Designing a minibinder against F-box protein PP2-A15

Target, F-box protein PP2-A15 (possibly a single domain of it): MQEVWLDRISGKICMSISSKALLITNVEDRRHWNWFPTEESRFHAVAYCQQVWWFELSGAVSFPFPPGIYTVTFRVHLGKIFKRLGRRACNFEHTHGWDLGPVRYELSTSDGQHTVNECFIDDAGQDDPIGNIRRGSWIEYKVGEFIVSTSDPVTEVRFSMKQIDCTHSKGGLCVDSVSITPSDLKVHPRKGV

Starting minibinder, 63 residues: MKIEDFSDKALKVLEKILKFAKKNGDDGFPIFFVSSKDSETEIEEVSLDELEEFLKEIREERK

A model of the two together, with the target as the first chain:
Amino acid sequence: MQEVWLDRISGKICMSISSKALLITNVEDRRHWNWFPTEESRFHAVAYCQQVWWFELSGAVSFPFPPGIYTVTFRVHLGKIFKRLGRRACNFEHTHGWDLGPVRYELSTSDGQHTVNECFIDDAGQDDPIGNIRRGSWIEYKVGEFIVSTSDPVTEVRFSMKQIDCTHSKGGLCVDSVSITPSDLKVHPRKGV
Amino acid sequence: MKIEDFSDKALKVLEKILKFAKKNGDDGFPIFFVSSKDSETEIEEVSLDELEEFLKEIREERK
């Protein structure tokens, strides 16, 4: 499941890829992964990781992106989302382990571009005066950038998000989507509903 | 959708997307949206069939 937006003036293209279109290691194991309906996803559901030792998501897309520089991001949320008395609420009971080791992101293209990046997705170890501001919010984590010189032949873009050294469990994370957007775009047309 | 509401750059992008879709068939064609003329954040869903008709109208106007 993919969505694509074209700006009728600039000709710029944004793409969003559902977590349902990703390869998620052991996603069929209901002890560790569940699909969870929410209106906070344009795809109406997200992948919820309750607890795993081997955290691995990957995907690929081929599309005639116009020439330009593109940023690839994963959209994720620490904590399980639910409604209490009609209000949005978050459950962090299973949110753990993301502060014990970084998540590794990889981006590659059919024409040989390759980027590796690591970051912590929980606020542990950051000098942030607000503390754990990342919990309970949707955050986009950058996988990398790639350059398109021509839309023909099309570029195949491969991306992944992994924590697979199995030194600790981690969990309590929702995964919504992957976005591919022009790196110079200020406003994404898919904001809010 | 009106032709004068699109830049030439955007129309060229649309033509390339349609060419790609024809090569690969309807399977795997994304849900396609176009930015609204009248609102900075609104988008309009466009089917592959609507896109084909729009581009056909562009070609007919050039006669």

The site centers on the target's N-terminal strand and the loop at R8 and I9. Binder residues 31 to 35 pair with this strand through backbone hydrogen bonds, while the binder's first helix covers target L6, I13, F63 and P66. Binder D5 and E44 form salt bridges with target R8. Every structure and outcome here is a computed prediction, and no binding was measured.

Substitutions always refer to the binder. Each variant is built on and compared with the current lead, initially the starting design.

Would ordering F6Y+P30T give me a better binder than I have now?

Result: No, the prediction is an equivalent binder, so the lead stays. Y6 rests against target R8 as the phenylalanine did. T30 only grazes target Q2 and V4, where proline sat snugly, while binder V13 picks up target G11. These small changes appear to cost little overall.

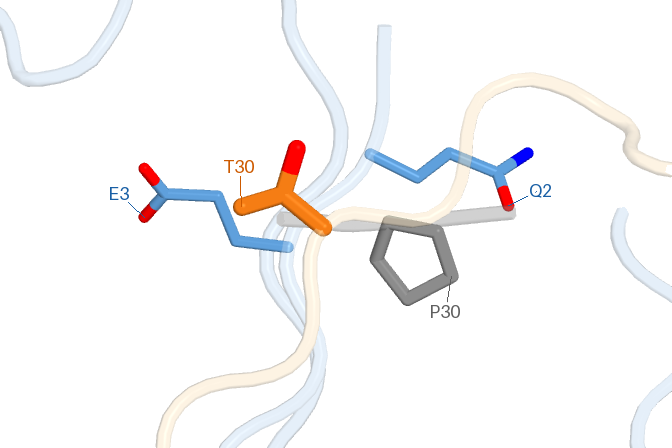
P30T near target Q2 and E3, with the old binder laid onto the new pose; in close-ups the old side chain is gray, the new one orange and target residues blue. Each close-up shows one of several predicted models, with close polar atoms joined by dashes; the text goes by what most predictions agree on, which may be fewer bonds.

Can I order F6Y alone without worrying about losing binding?

Result: Yes, predicted binding holds steady, and the lead is unchanged. Tyrosine keeps this loop position's contact with target R8 and also reaches L6. Either aromatic ring seems able to lie along the arginine, with no evident benefit from the hydroxyl.

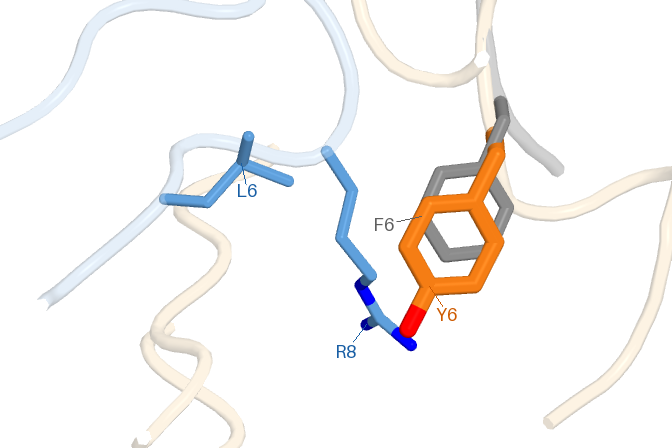
F6Y with target L6 and R8.

Does A10E+I31H+E44W gain or lose affinity compared with the current lead?

Result: It loses predicted affinity and is dropped. E10, in the helix, gains a salt bridge to target R8, but W44 gives one up. H31 hydrogen-bonds to target E3 yet loses the backbone pairing with Q2. The binder shifts, and its S7 lets go of target R8 and I9. The new polar contacts apparently fail to compensate, though no single substitution can be blamed.

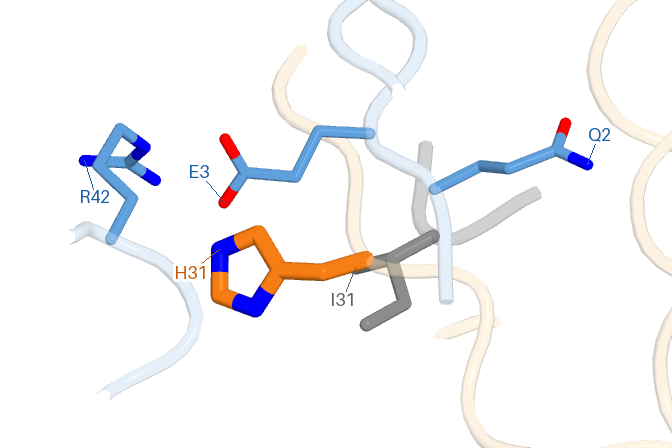
I31H with target Q2, E3 and R42.

Is K37L+E40R a good or a bad idea for binding?

Result: A good idea, as predicted affinity rises, and this variant becomes the current lead. Loop residue K37 lay against target R8, like charge beside like charge. L37 instead contacts target D7 and L185 and makes a backbone hydrogen bond to D7. R40 brushes target V187, where glutamate had no steady contact. Binder S35 and E42 gain backbone bonds to target R8, although K16 loses its bond to target S151. The leucine's nonpolar contact is a plausible cause, but neither substitution is tested alone.

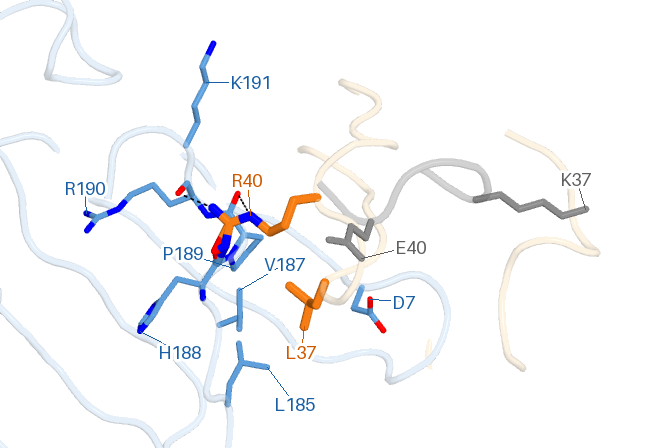
K37L+E40R near target D7, L185 and V187 to K191, with the old binder laid onto the new pose.

Would D38E give me a better binder?

Result: Yes, the model predicts a better binder, and D38E joins the lead. Aspartate made no lasting contact, whereas glutamate, one methylene longer, reaches target L185. Neighboring binder L37 also settles against target W5, K12 and C14. The gain belongs to this one substitution, and may come partly from seating the whole loop better.

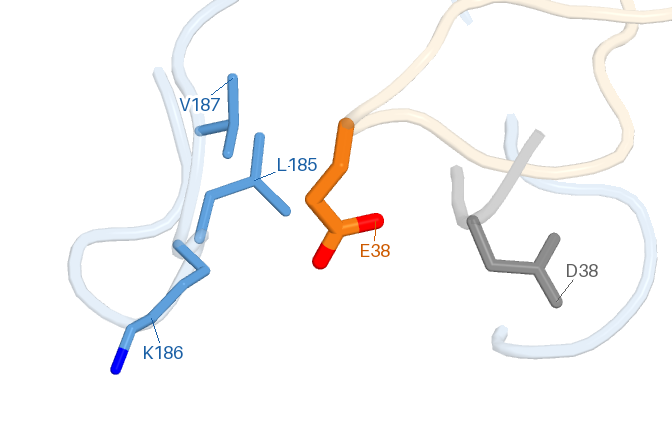
D38E near target L185, K186 and V187, with the old binder laid onto the new pose.

Can I order K16R+V34F+L37Q without risking binding?

Result: No, predicted binding drops sharply, and the lead stands. R16 bonds to the backbone of target S151 and D152, where lysine bonded to S151. In the lead's model, V34 touches target W5 and pairs with the backbone of L6 and R8; F34 merely leans on L6. Q37 abandons the leucine's patch, including target W5, C14 and L185, and just skims I9. Losing both strand pairing and nonpolar burial probably explains the drop.

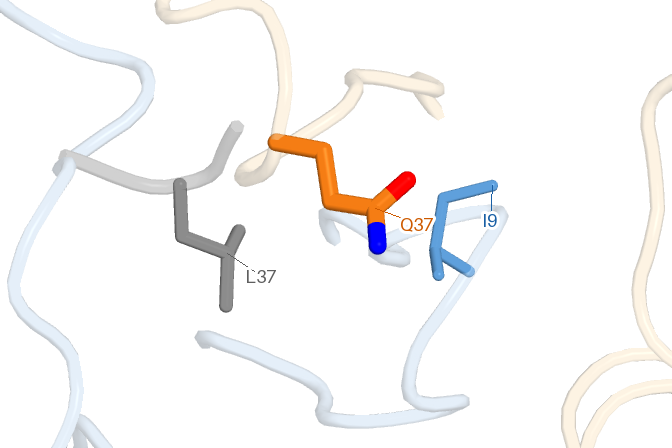
L37Q near target I9, with the old binder laid onto the new pose.

Does P30R+E38T+I43L gain or lose affinity?

Result: It loses affinity in the prediction and is set aside. R30 keeps proline's backbone bond to target V4, adds one to Q2 and forms a salt bridge with E3, but brings its positive charge close to target R42. The shorter T38 scarcely reaches target L185, and L43 meets target W5 as isoleucine did. Repulsion or the weaker loop contact could outweigh the new bonds.

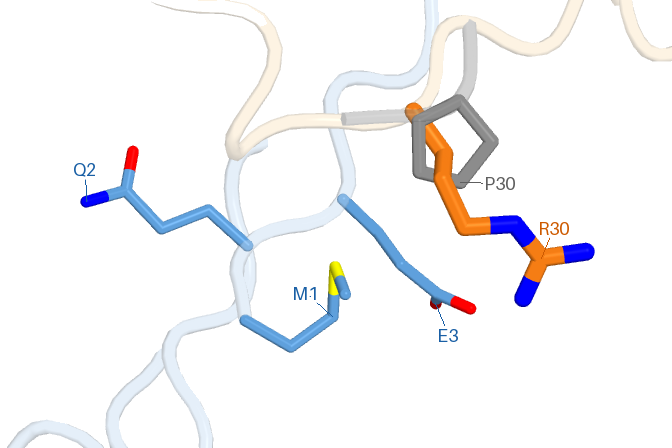
P30R with target M1, Q2 and E3.

What about V34S+E38F, good idea or bad for binding?

Result: A bad idea, with a steep fall in predicted binding, so neither is kept. S34 retains the backbone bonds to target L6 and R8 but loses valine's contact with W5. F38 lies against target H188 instead of L185. Serine offers little nonpolar surface and favors strands less than valine does, which may matter, though the phenylalanine could share the blame.

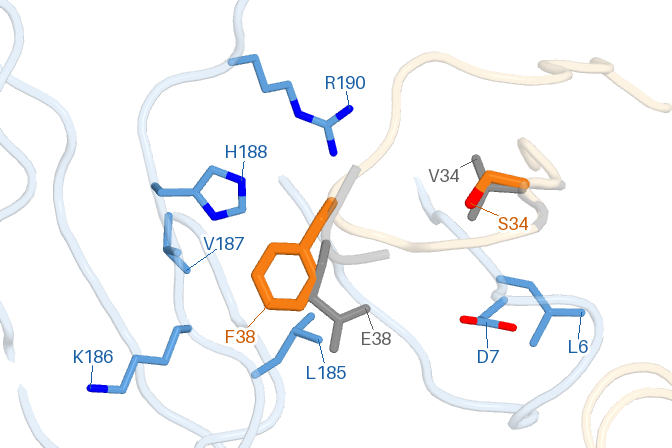
V34S+E38F with target L6, D7, L185 to H188 and R190.

Would ordering G28S+I31V+S36N improve on the current lead?

Result: Yes, it is predicted to bind better, and all three are carried forward. In the outgoing lead, I31 only brushes target V4; V31 pairs with the backbone of Q2 and V4 and contacts E3. S28, like glycine, has no steady target contact, and N36 adds a faint touch of target R8 to serine's faint touch of D7. Binder R40 moves from target W5 to V187, and E38 leaves target L185. Firmer pairing at the start of the strand is a reasonable explanation, but credit cannot be divided.

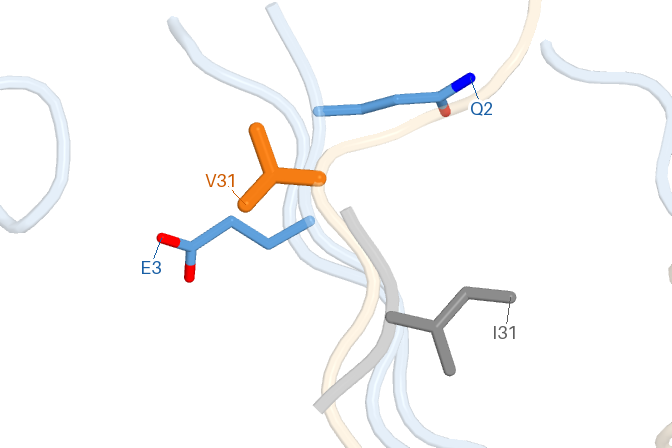
I31V near target Q2 and E3, with the old binder laid onto the new pose.

Is F32I+S35Q safe to order without losing binding?

Result: No, binding is expected to fall greatly, and the lead is retained. F32 covers target V4 and L6 from the binder's strand, whereas the smaller I32 hardly reaches V4 and leaves L6. Q35 preserves serine's contact with target W5 and its backbone bonds to L6 and R8. The lost aromatic cover is the most visible cause, although a longer side chain at 35 may also cost something.

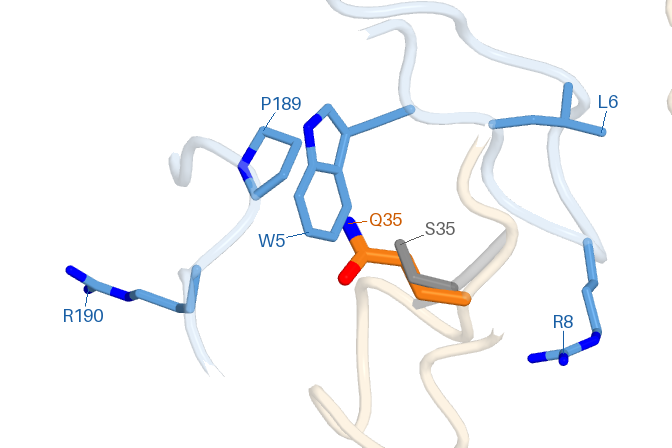
S35Q with target W5, L6, R8, P189 and R190.

Does F32N+S35T+L37F gain or lose affinity against the current lead?

Result: It loses a great deal of predicted affinity and is discarded. N32 gives up the ring's cover of target V4 and L6, instead bonding to E3, touching W5 and pairing with the backbone of V4 and L6. T35 loses serine's backbone pairing, leaving a hydrogen bond to target R8, and binder V31 separates from target Q2. F37 keeps the leucine's contacts. The pattern suggests that the strand has slipped out of register.

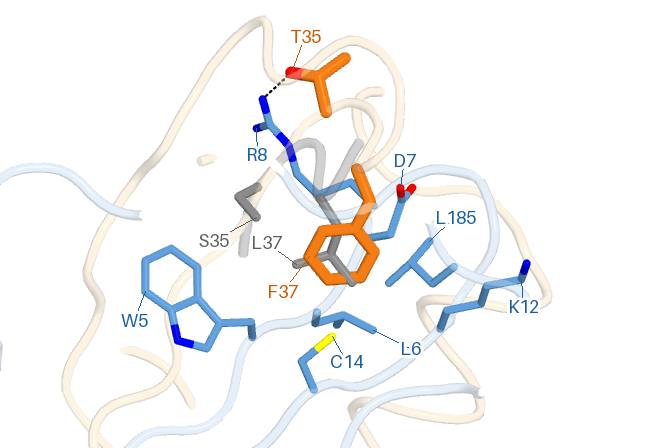
L37F+S35T with target W5 to R8, K12, C14 and L185.

Is K9H a good or a bad idea for binding?

Result: Neither, really. Predicted binding holds steady, and the lead keeps K9. Lysine lightly touches target S10, and histidine lightly touches S10 and G11, while binder F6 adds a contact with target L6. This helix position lies at the rim, which probably explains its tolerance.

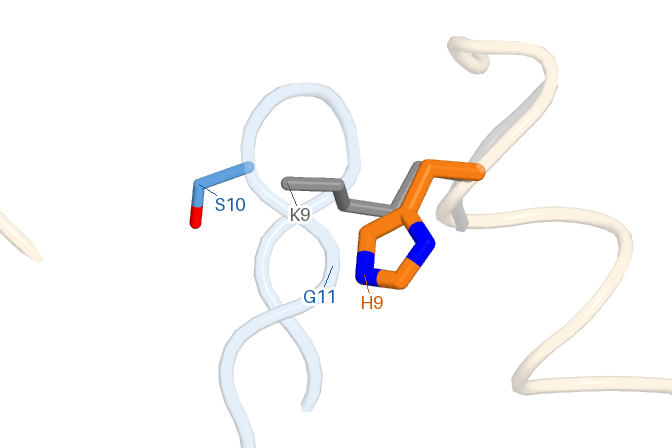
K9H with target S10 and G11.

Would D5E+R40L+E44V give me a better binder than I have now?

Result: No, the prediction is a worse binder, so it is not adopted. E5 turns a slight contact into a salt bridge with target R8, and binder E42 gains one too, but V44 forfeits its own. L40 spreads along target V187 to R190 and removes the like-charge pairing with R190. These contacts look favorable on balance and do not explain the loss, unless the bridge from position 44 matters especially.

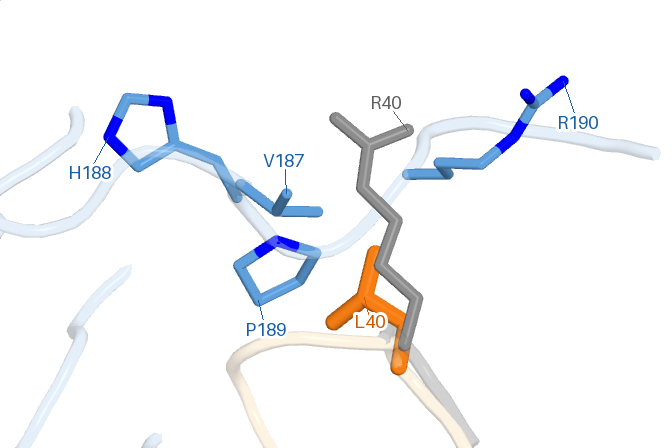
R40L with target V187, H188, P189 and R190.

Can I order D5T+F6Y+I43L without worrying about binding?

Result: No, modelled binding drops, and the lead stays. Each new residue keeps its predecessor's target contacts: T5 faintly with R8 and I9, Y6 with R8, and L43 with W5. Elsewhere, binder S35, L37 and R40 lose target W5, C14 and V187, respectively. F6Y was neutral on the starting design, so suspicion falls on the other two, perhaps through an indirect loosening of the loop.

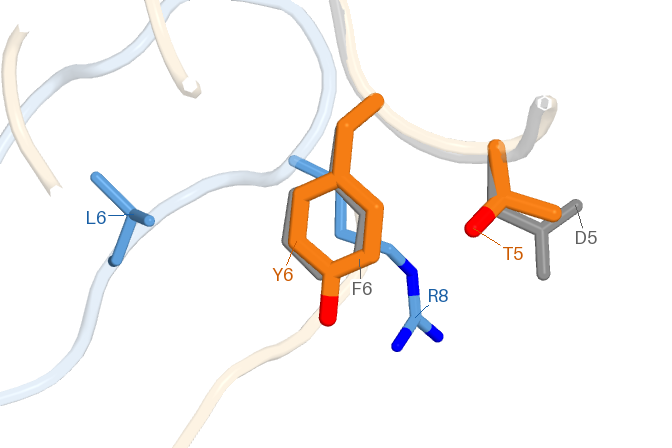
F6Y and D5T with target L6 and R8.

Does A10K+S35Q+L37F gain or lose affinity?

Result: Predicted affinity falls heavily, and none is kept. Alanine fits closely against target R8; the much longer K10 bonds to the backbone of R8 and I9 and touches G11, while binder S7 loses its hold on that loop. Q35 and F37 preserve the earlier contacts, with F37 adding target L6. Displacement of S7 is a plausible cause, but S35Q and L37F have each appeared in another large predicted loss.

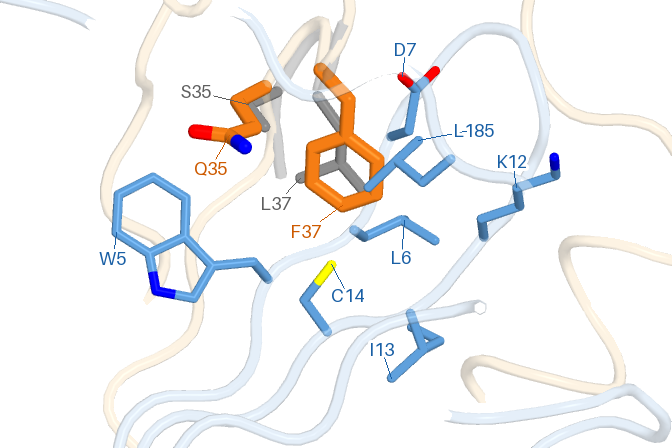
L37F+S35Q with target W5 to D7, K12 to C14 and L185.

F6Y+L37E+E42R: good idea or bad idea for binding?

Result: A bad idea, as computed binding drops sharply, and the lead is unchanged. Y6 still rests on target R8. E37 keeps target L185 but loses W5, K12 and C14, and places a negative charge beside D7. Binder R42 has no stable target contact, giving up glutamate's backbone bond to target R8. A charge in the leucine's largely nonpolar niche is a likely contributor.

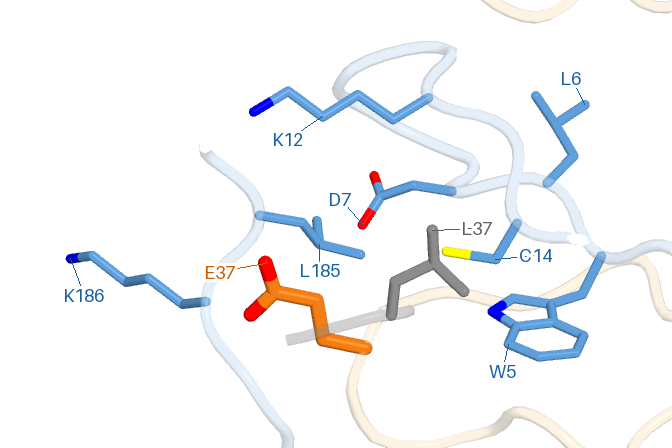
L37E with target W5 to D7, K12, C14, L185 and K186.

The best design overall carries G28S+I31V+S36N+K37L+D38E+E40R. It is predicted to bind far better than the starting design, and its interface is modelled with confidence.

Final sequence: MKIEDFSDKALKVLEKILKFAKKNGDDSFPVFFVSNLESRTEIEEVSLDELEEFLKEIREERK

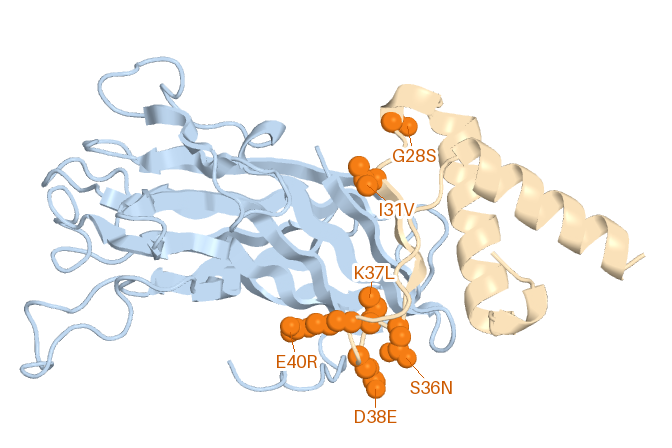
The final complex, with the target pale blue, the binder pale orange and side chains that differ from the start as orange spheres.

The predictions favor a binder strand that stays paired with target Q2, V4, L6 and R8. Along it they favor valine at 31 and 34, phenylalanine at 32 over target V4 and L6, and a small serine at 35. Binder F33 and I43 lie against target W5. The helix supplies nonpolar V13, L14, I17 and F20 to the surface around target L6 and F63, though these were never varied.

In the following loop, the predictions favor leucine at 37, among target W5, K12, C14 and L185, and glutamate at 38, the only improvement isolated by a single substitution, which ends up beside target K186 and H188. Around target R8 they favor keeping binder S7, a small A10, and acidic E42 and E44. Position 6 tolerates tyrosine and position 9 histidine.

The models argue against polar side chains at 37, larger residues at 10 or 35, removing the ring at 32, and replacing V34 with serine or phenylalanine. These cautions come from combined substitutions and so remain inferences. Extra salt bridges did not by themselves ensure better predicted binding.